# Reshaping an antibody interface against a Sphingobium acyl-CoA thioesterase

The target was an acyl-CoA thioesterase, or possibly one domain of it, from an unclassified Sphingobium. The site ran from a patch of β-strands, across neighbouring loops and a helix, to the C-terminal tail. The binder was an antibody Fv.

Target sequence: MPFETITKVRFAHIDGASIVFYPRYFEMLNAAVEDWFALELGVDFRSMHTDRGLGVPTVQLSAEFIAPSTLGEDLTISLTPERVGRSSCTYSAVFAATGQDRLRATGTLVCMNLETQTSEPWPEDIRARMVGVLVPDM

Starting design: VH: EVKLEESGGGLVQPGGSMKLSCVASGFDFSQYDMNWVRQSPEKGLDWVAEIFSFQPIPVTHYAESVKGRFTISRDDSKNSVYLQMNNLRPEDTGIYYCTPDDFAFGYWGQGTLVTVSA VL: DVVMTQTPLSLPVSLGDQASISCRSSQSLLVSDGINLLHWFLQKPGQSPKLLIYKASNRYSGVPERFSGSGSGTDFTLKISRVEAEDLGVYFCSQSYQEPNTFGGGTKLEIK

Computed backbone of the complex, before any changes:
Amino acid sequence: MPFETITKVRFAHIDGASIVFYPRYFEMLNAAVEDWFALELGVDFRSMHTDRGLGVPTVQLSAEFIAPSTLGEDLTISLTPERVGRSSCTYSAVFAATGQDRLRATGTLVCMNLETQTSEPWPEDIRARMVGVLVPDM
Amino acid sequence: EVKLEESGGGLVQPGGSMKLSCVASGFDFSQYDMNWVRQSPEKGLDWVAEIFSFQPIPVTHYAESVKGRFTISRDDSKNSVYLQMNNLRPEDTGIYYCTPDDFAFGYWGQGTLVTVSA
Amino acid sequence: DVVMTQTPLSLPVSLGDQASISCRSSQSLLVSDGINLLHWFLQKPGQSPKLLIYKASNRYSGVPERFSGSGSGTDFTLKISRVEAEDLGVYFCSQSYQEPNTFGGGTKLEIK
């Protein structure tokens, strides 16, 4: 079951053609990932950084822009884990409104030790929740 | 279509060295942490080593029984993972499998037999 | 490390019998309601282990319905409703809750 959140398209998101300027989607995506950690995985990014000394950088991101989004629309952002390693997670994301996809993306997150700047295993509580929705299929 | 082919096993005397290889196909190798797991009559299945994906400097971990003697490495351009085994002991005898970490270890090759005997 | 204990070590059966294999872990493998990071494998003679059941109760793709898994926390059971000749071999449980993944000692299912 995907994690879902809703973001309203506001003036700050649009360009002179009154559609979402493409970098704003990635700001929305990052916010959705942070919300996923906080609301479903049980640990927000501040706790990751300050209490656990861990970062969650994106190391891979691809996107397909399907249709424009306009001021005042509510975008549903759906995140689905696709692969979870010891130190990484690949997810798919769909932005949709009015039953139509607007953007599809795939991203890869890495659990990083902030002091050594190397990858580190996900804390067991986080990884266990990530794998909870997966099927062992490659 | 996932395929894993281990090779490089054989007979070796105690104190000797051997390098195992595993070639993978049918999945995006660079996205997965890779592991070596071995099987012996005495110890059954036991995990040996892992190497993480997504790092410029490899992050590796080893079972205590092999630490300091074995080195895992990977070459993503060849879809391959390796296990360099030094100072081999009779208790290292077993069938060695490589497996991608898909949380369940659902994919195994046929294994390669390592026999350490005088 | 999490210790995985299987019973029985050997399970002689006649074809068509029900078989039941137990796996016990040294700590809970429960993540959330109904999700346990406990897996079952079958290793037939001369072959590598094959995944049968993941997360305690989910049959892997292509696994016959006669295989079922149950249990939670520290106690898990694999059942085969009617044993067939192709089911013979050694069954292993494993956990992926805590690094490193560890395995039970195996249960040999064999004809009496």
């Amino acid at each position: 079951m995907p994690f879902e959140t809703i973001t309203k398209v506001r003036f700050a998101h649009i360009d002179g053609a009154s559609i979402v300027f493409y970098p704003r989607y990635f700001e929305m995506l990052n916010a959705a990932v942070e919300d996923w950690f906080a609301l479903e995985l049980g640990v927000d990014f501040r706790s990751m950084h300050t209490d656990r000394g861990l970062g969650v950088p994106t190391v891979q991101l691809s996107a397909e822009f399907i249709a424009p989004s306009t001021l005042g629309e509510d975008l549903t952002i759906s995140l689905t884990p696709e692969r979870v390693g010891r130190s990484s997670c690949t997810y798919s994301a769909v932005f949709a409104a009015t039953g139509q996809d607007r953007l599809r993306a795939t991203g890869t997150l890495v659990c990083m030790n902030l002091e050594t700047q190397t990858s580190e295993p996900w804390p067991e509580d986080i990884r266990a929740r990530m794998v909870g929705v997966l099927v062992p299929d490659m | 279509e996932v395929k894993l082919e281990e090779s490089g096993g054989g007979l070796v005397q105690p104190g000797g060295s051997m390098k195992l290889s595993c070639v993978a196909s049918g999945f995006d190798f660079s996205q997965y942490d890779m592991n070596w797991v071995r099987q012996s009559p005495e110890k059954g299945l036991d995990w040996v080593a892992e190497i993480f994906s997504f790092q410029p400097i490899p992050v590796t971990h080893y079972a205590e029984s092999v630490k300091g003697r074995f080195t895992i490495s990977r070459d993503d351009s060849k879809n391959s993972v390796y296990l360099q085994m030094n100072n081999l002991r009779p208790e290292d005898t077993g069938i060695y499998y490589c497996t991608p970490d898909d949380f369940a270890f659902g994919y195994w090759g046929q294994g390669t037999l390592v026999t350490v005997s005088a | 490390d999490v210790v995985m204990t299987q019973t029985p070590l050997s399970l002689p059966v006649s074809l068509g019998d029900q078989a039941s294999i137990s796996c016990r872990s040294s700590q809970s493998l429960l993540v959330s309601d109904g999700i346990n990071l406990l897996h079952w494998f079958l290793q037939k003679p001369g072959q590598s282990p094959k995944l049968l059941i993941y997360k305690a109760s989910n049959r892997y793709s292509g696994v016959p319905e006669r295989f079922s898994g149950s249990g939670s926390g520290t106690d898990f059971t694999l059942k085969i409703s009617r044993v067939e000749a192709e089911d013979l071999g050694v069954y292993f449980c494993s956990q992926s809750y805590q690094e490193p993944n560890t395995f039970g000692g195996g249960t040999k299912l064999e004809i009496k």

All structures and binding effects described here were computed, and none was measured. Numbering is sequential along each chain, with H: marking the heavy chain, L: the light chain and no prefix the target. Each candidate was made from, and compared with, the best design so far, called the parent.

## Candidate 1

Together, H:Y32R, H:D33P and L:Q98K were predicted to impair binding. H:Tyr32 had packed against Arg83 and Met138. Arginine kept both contacts but put a positive charge beside Arg83, a plausible penalty. H:Pro33 gave up the aspartate's hydrogen bond to the Arg86 backbone, while L:Lys98 lay against Glu124 as the glutamine had. The starting design remained the parent.

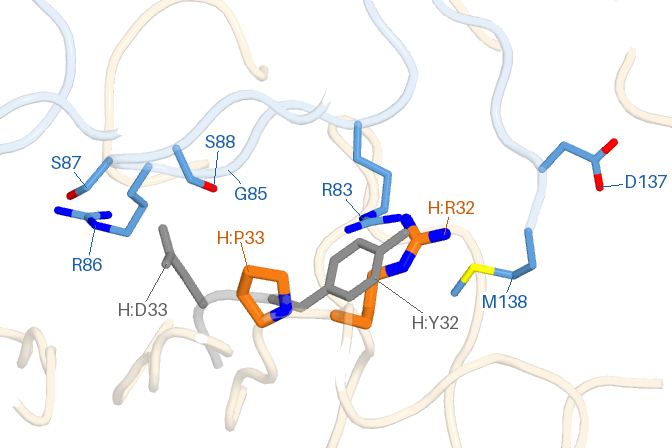
H:Y32R and H:D33P near Arg83, Arg86 and Met138, with old side chains gray, new ones orange and target residues blue. These views use one predicted model apiece and draw its polar contacts as dashes; the text counts only contacts that most of the models share.

## Candidate 2

H:D102T, L:Q98K and L:N101D were predicted to improve binding, and all were carried forward. H:Asp102 had only grazed Pro136, whereas threonine, uncharged and bearing a methyl group, packed against Pro136 and Met138. L:Asp101 turned a hydrogen bond with Arg86 into a salt bridge, and L:Lys98 brought a complementary charge toward Glu124. Each made chemical sense, though their contributions could not be separated.

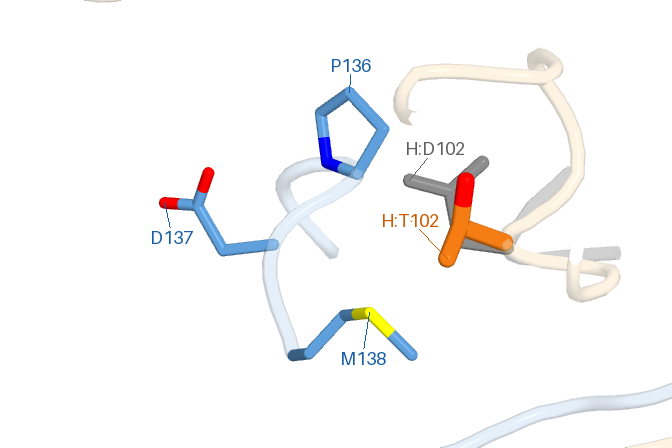
H:D102T beside Pro136, Asp137 and Met138.

## Candidate 3

With L:S32R and L:Y54W, binding was predicted to stay about the same, so the parent was kept. In CDR-L1, arginine replaced a hydrogen bond to Arg129 with a close approach of like charges. At framework position L:54, tryptophan covered Val135 and Pro136 as tyrosine had. Either both substitutions were tolerated or their effects cancelled.

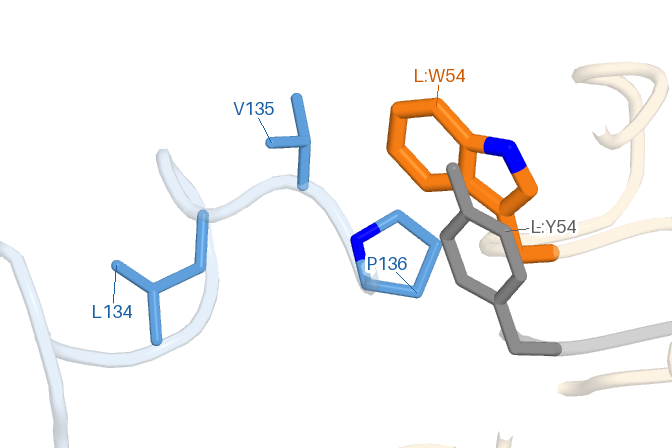
L:Y54W beside Leu134, Val135 and Pro136.

## Candidate 4

The pair H:D101M and L:Y60F was predicted to impair binding and was dropped. H:Asp101, in CDR-H3, had formed a salt bridge with Arg127 and a hydrogen bond to the Arg86 backbone. Methionine could make neither and hardly reached those residues. L:Phe60 still packed on Pro136 but lacked the hydroxyl that had bonded to Asp137. Losing these polar contacts was the likely cost.

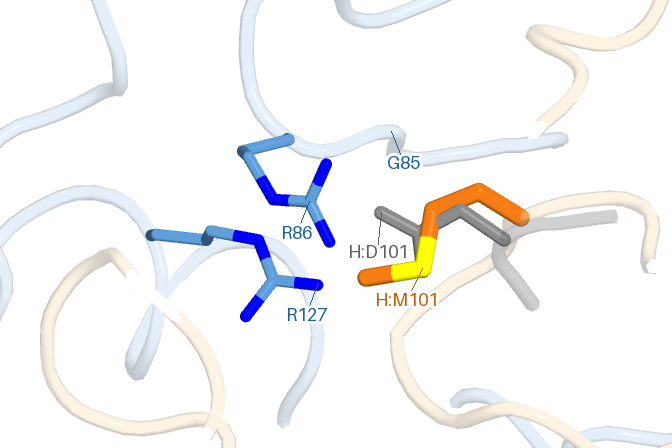
H:D101M near Gly85, Arg86 and Arg127.

## Candidate 5

Combining H:F27P, H:F54Y and L:Y54A was predicted to impair binding severely, and the parent stood. No reliable complex emerged, so the new contacts could not be read. In the parent, H:Phe27 and L:Tyr54 had covered nonpolar residues of the tail, and H:Phe54 had rested on Val59, Ser88 and Thr108. Removing two rings from the tail may have contributed.

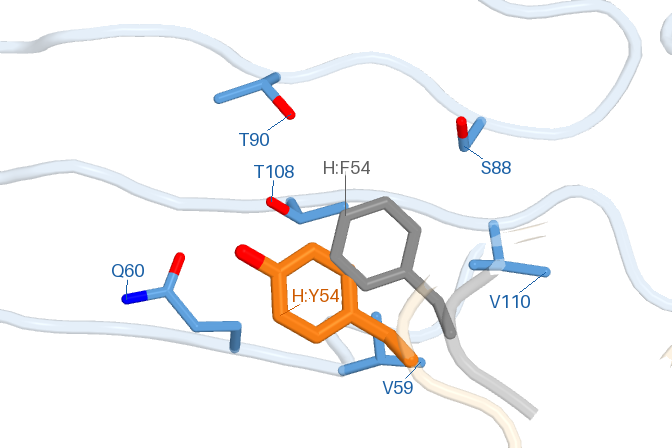
H:F54Y with Val59, Ser88, Thr108 and Val110.

## Candidate 6

H:F54W, H:Y107W and L:K55R were predicted to impair binding sharply, and none was kept. H:Trp54 touched Val59 but lost Ser88 and Thr108, suggesting that the larger ring fitted the strands poorly. H:Trp107 held Met138 but lost Asp137. In CDR-L2, the lysine had hydrogen-bonded to the backbone of Val131, Gly132 and Leu134, and arginine missed Val131.

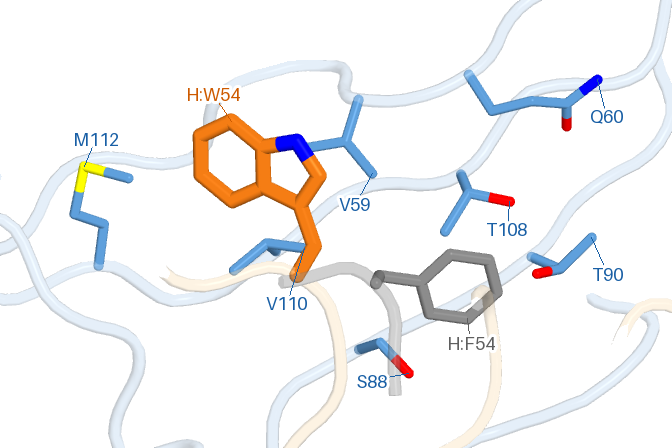
H:F54W near Val59, Ser88, Thr108 and Val110.

## Candidate 7

A candidate carrying H:F27Y and H:A104Y was predicted to impair binding and was set aside. The local contacts did not explain this. H:Tyr27 still packed on Met138, and H:Tyr104 kept alanine's contact with Pro136 while adding Val135 and a hydrogen bond to the Leu134 backbone. Elsewhere, contacts were rearranged, with H:Gln31 losing its bond to Gln60.

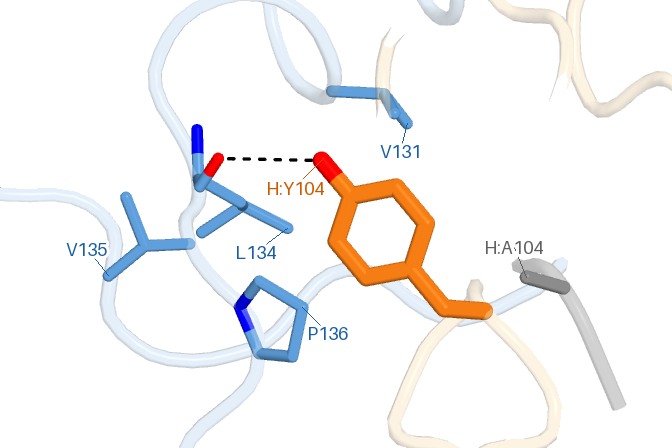
H:A104Y beside Leu134, Val135 and Pro136.

## Candidate 8

The substitutions H:Q31E, H:D101Q and L:N58E were predicted to impair binding, leaving the parent in place. H:Glu31 gained a salt bridge with Arg83 but lacked the glutamine's bond to Gln60. H:Gln101 merely packed against Gly85, forfeiting the aspartate's links to Arg127 and Arg86, which may have outweighed the gain. Neither residue at L:58 made steady contact with the target.

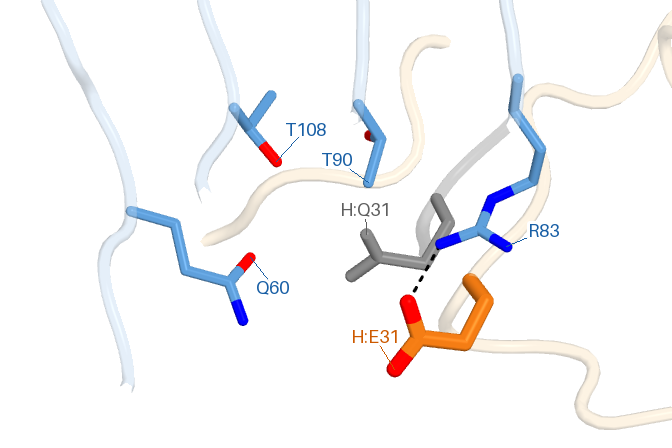
H:Q31E near Gln60 and Arg83.

## Candidate 9

H:D33T with H:F54Y was predicted to impair binding greatly and was rejected. Threonine lost the bond to the Arg86 backbone and found no lasting partner. H:Tyr54 kept Val59 and Thr108 but exchanged Ser88 for Val110, and neighbouring H:Gln55 lost its bond to Ser119. Every candidate enlarging H:Phe54 had fared badly, hinting at limited room, although other substitutions always accompanied it.

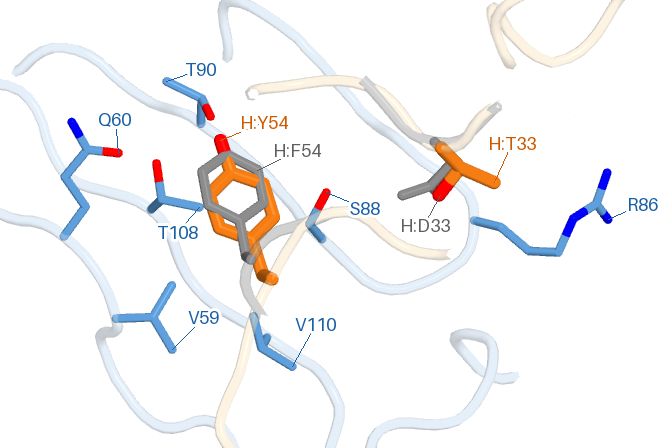
H:F54Y and H:D33T with Val59, Arg86, Thr108 and Val110.

## Candidate 10

In the light chain, L:V31L and L:Y54R were predicted to impair binding drastically, so neither was retained. The model gave no trustworthy placement. L:Val31 had packed on Ala128 in the helix, and L:Tyr54 on Val135 and Pro136. Since candidates with alanine or arginine at L:54 had lost a defined pose and the one with tryptophan had not, this nonpolar stretch probably favored an aromatic ring.

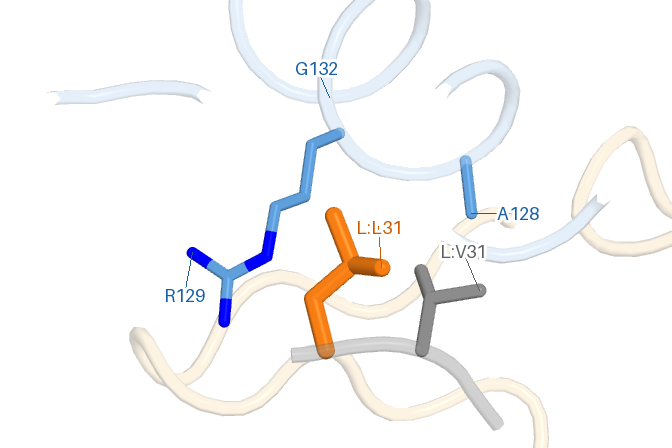
L:V31L near Ala128, Arg129 and Gly132.

## Candidate 11

Introducing H:F103R, H:Y107F and L:S96T was predicted to impair binding heavily, and the parent was retained. H:Phe103 had nestled against Val131, Leu134, Val135 and Pro136, whereas arginine only brushed Leu134. A charged side chain at this hydrophobic patch was the likeliest cause. H:Phe107 kept Met138 but lost Asp137, and L:Thr96 gained a backbone hydrogen bond to Arg127.

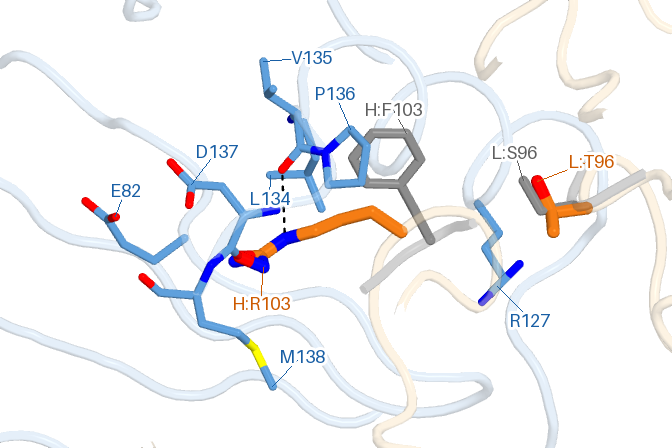
H:F103R and L:S96T with Arg127, Leu134, Val135 and Pro136, the old binder superposed on the new pose.

## Candidate 12

H:F52M, H:D101L and L:Y97K were predicted to impair binding and went no further. H:Phe52 had spanned Arg86, Ser87 and Ser119 through Pro121, but methionine reached only Ser87 and Pro121. H:Leu101 packed on Arg86 without the aspartate's hydrogen bond or its salt bridge to Arg127. L:Lys97, despite its complementary charge, scarcely met Glu124, on which the tyrosine had packed.

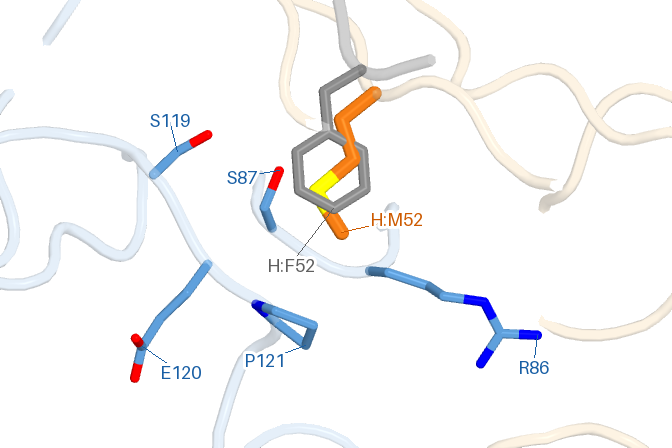
H:F52M near Arg86, Ser87, Ser119, Glu120 and Pro121.

## Candidate 13

The trio H:D33P, H:F54P and H:Q55L was predicted to improve binding, giving a new parent. Locally, contacts shrank. H:Pro33 traded the Arg86 backbone bond for packing on Gly85, H:Pro54 touched only Val59, and H:Leu55 lost the bond to Ser119. However, H:Asn35 now hydrogen-bonded to Arg86, H:Trp47 packed against it, and H:Glu50 met Gly85.

Proline restricts the backbone, so the substitutions may have reshaped CDR-H1 and CDR-H2 and reseated the heavy chain. H:D33P had also appeared in the unfavorable candidate 1, so it was no guarantee of improvement.

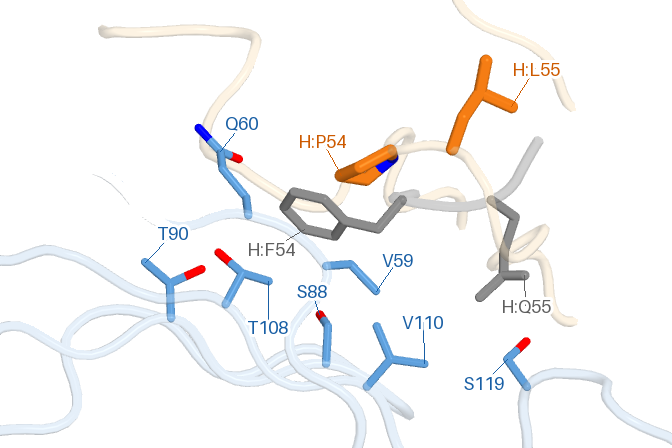
H:F54P and H:Q55L near Val59, Ser88, Thr108 and Ser119.

## Candidate 14

Adding L:Q27Y and L:S96E was predicted to improve binding, and this candidate became the parent. L:Gln27 had barely reached Glu124, but the longer tyrosine packed against it and formed a hydrogen bond. L:Glu96 kept the serine's backbone hydrogen bond to Arg127 and added a salt bridge. Both plausibly tightened the hold on the helix.

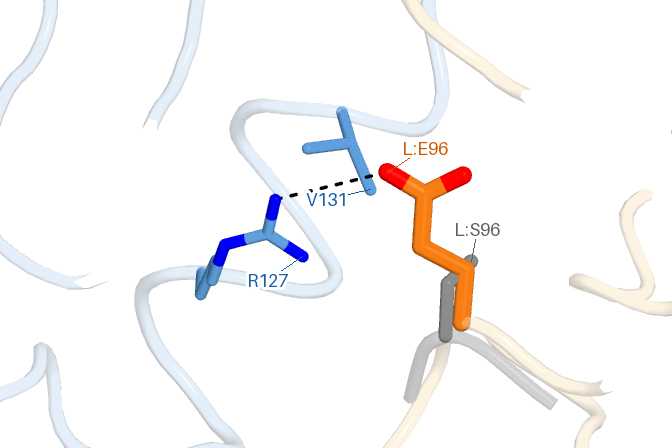
L:S96E beside Arg127 and Val131.

## Candidate 15

H:I57P and L:E96M were predicted to impair binding and were discarded. H:Ile57 had packed against the target's Pro57, Val59, Val110 and Ser119. Proline made no steady contact, and adjacent H:Pro58 lost its backbone bond to Ser119. L:Met96 kept the backbone bond to Arg127 but not the salt bridge. Either loss could have accounted for the result.

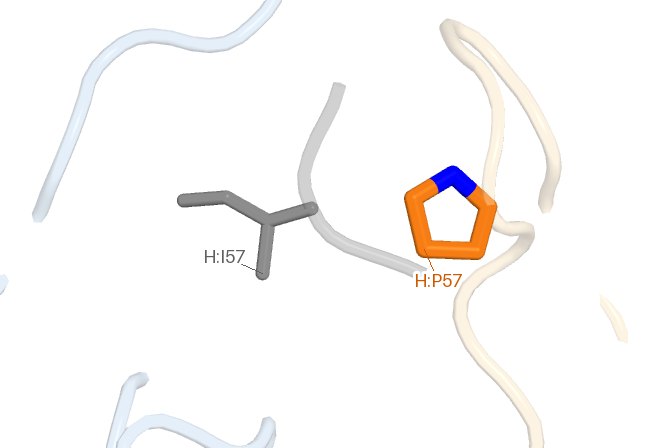
H:I57P with the old binder superposed on the new pose and no target residue near enough to draw.

## The final design and what the target favored

Candidate 14 was the best design, with a confidently modelled interface, and was predicted to improve binding greatly over the start. It carried H:D33P, H:F54P, H:Q55L, H:D102T, L:Q27Y, L:S96E, L:Q98K and L:N101D.

Final design: VH: EVKLEESGGGLVQPGGSMKLSCVASGFDFSQYPMNWVRQSPEKGLDWVAEIFSPLPIPVTHYAESVKGRFTISRDDSKNSVYLQMNNLRPEDTGIYYCTPDTFAFGYWGQGTLVTVSA VL: DVVMTQTPLSLPVSLGDQASISCRSSYSLLVSDGINLLHWFLQKPGQSPKLLIYKASNRYSGVPERFSGSGSGTDFTLKISRVEAEDLGVYFCSQEYKEPDTFGGGTKLEIK

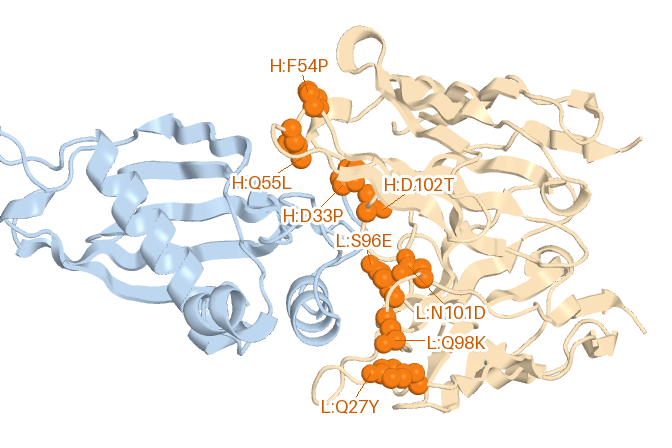
The whole final complex, with the target pale blue, the binder pale orange and side chains differing from the start as orange spheres.

Because substitutions came in groups, the preferences at single positions remained inferences. The predictions favored nonpolar cover on the tail: aromatic rings at H:103 and L:54 against Val135 and Pro136, with H:Phe27, H:Tyr32, H:Thr102 and H:Tyr107 around Met138. L:Lys55 supplied hydrogen bonds to the nearby backbone. On the strands, they favored a compact proline at H:54 in its remodelled loop, with aliphatic H:Ile57 against Val59 and Val110.

The charged residues called for complementary partners. Arg86 paired with H:Glu50 and L:Glu99, Arg127 with L:Glu96, and Glu124 with L:Lys98, supported by L:Tyr27 and L:Tyr97. Aspartate also seemed preferable at H:101, although its early salt bridge was not evident in the final model.

The predictions argued against placing a positive charge beside Arg83, enlarging H:Phe54, neutralizing the acids that faced Arg127, and replacing the rings on the hydrophobic tail with small or charged side chains.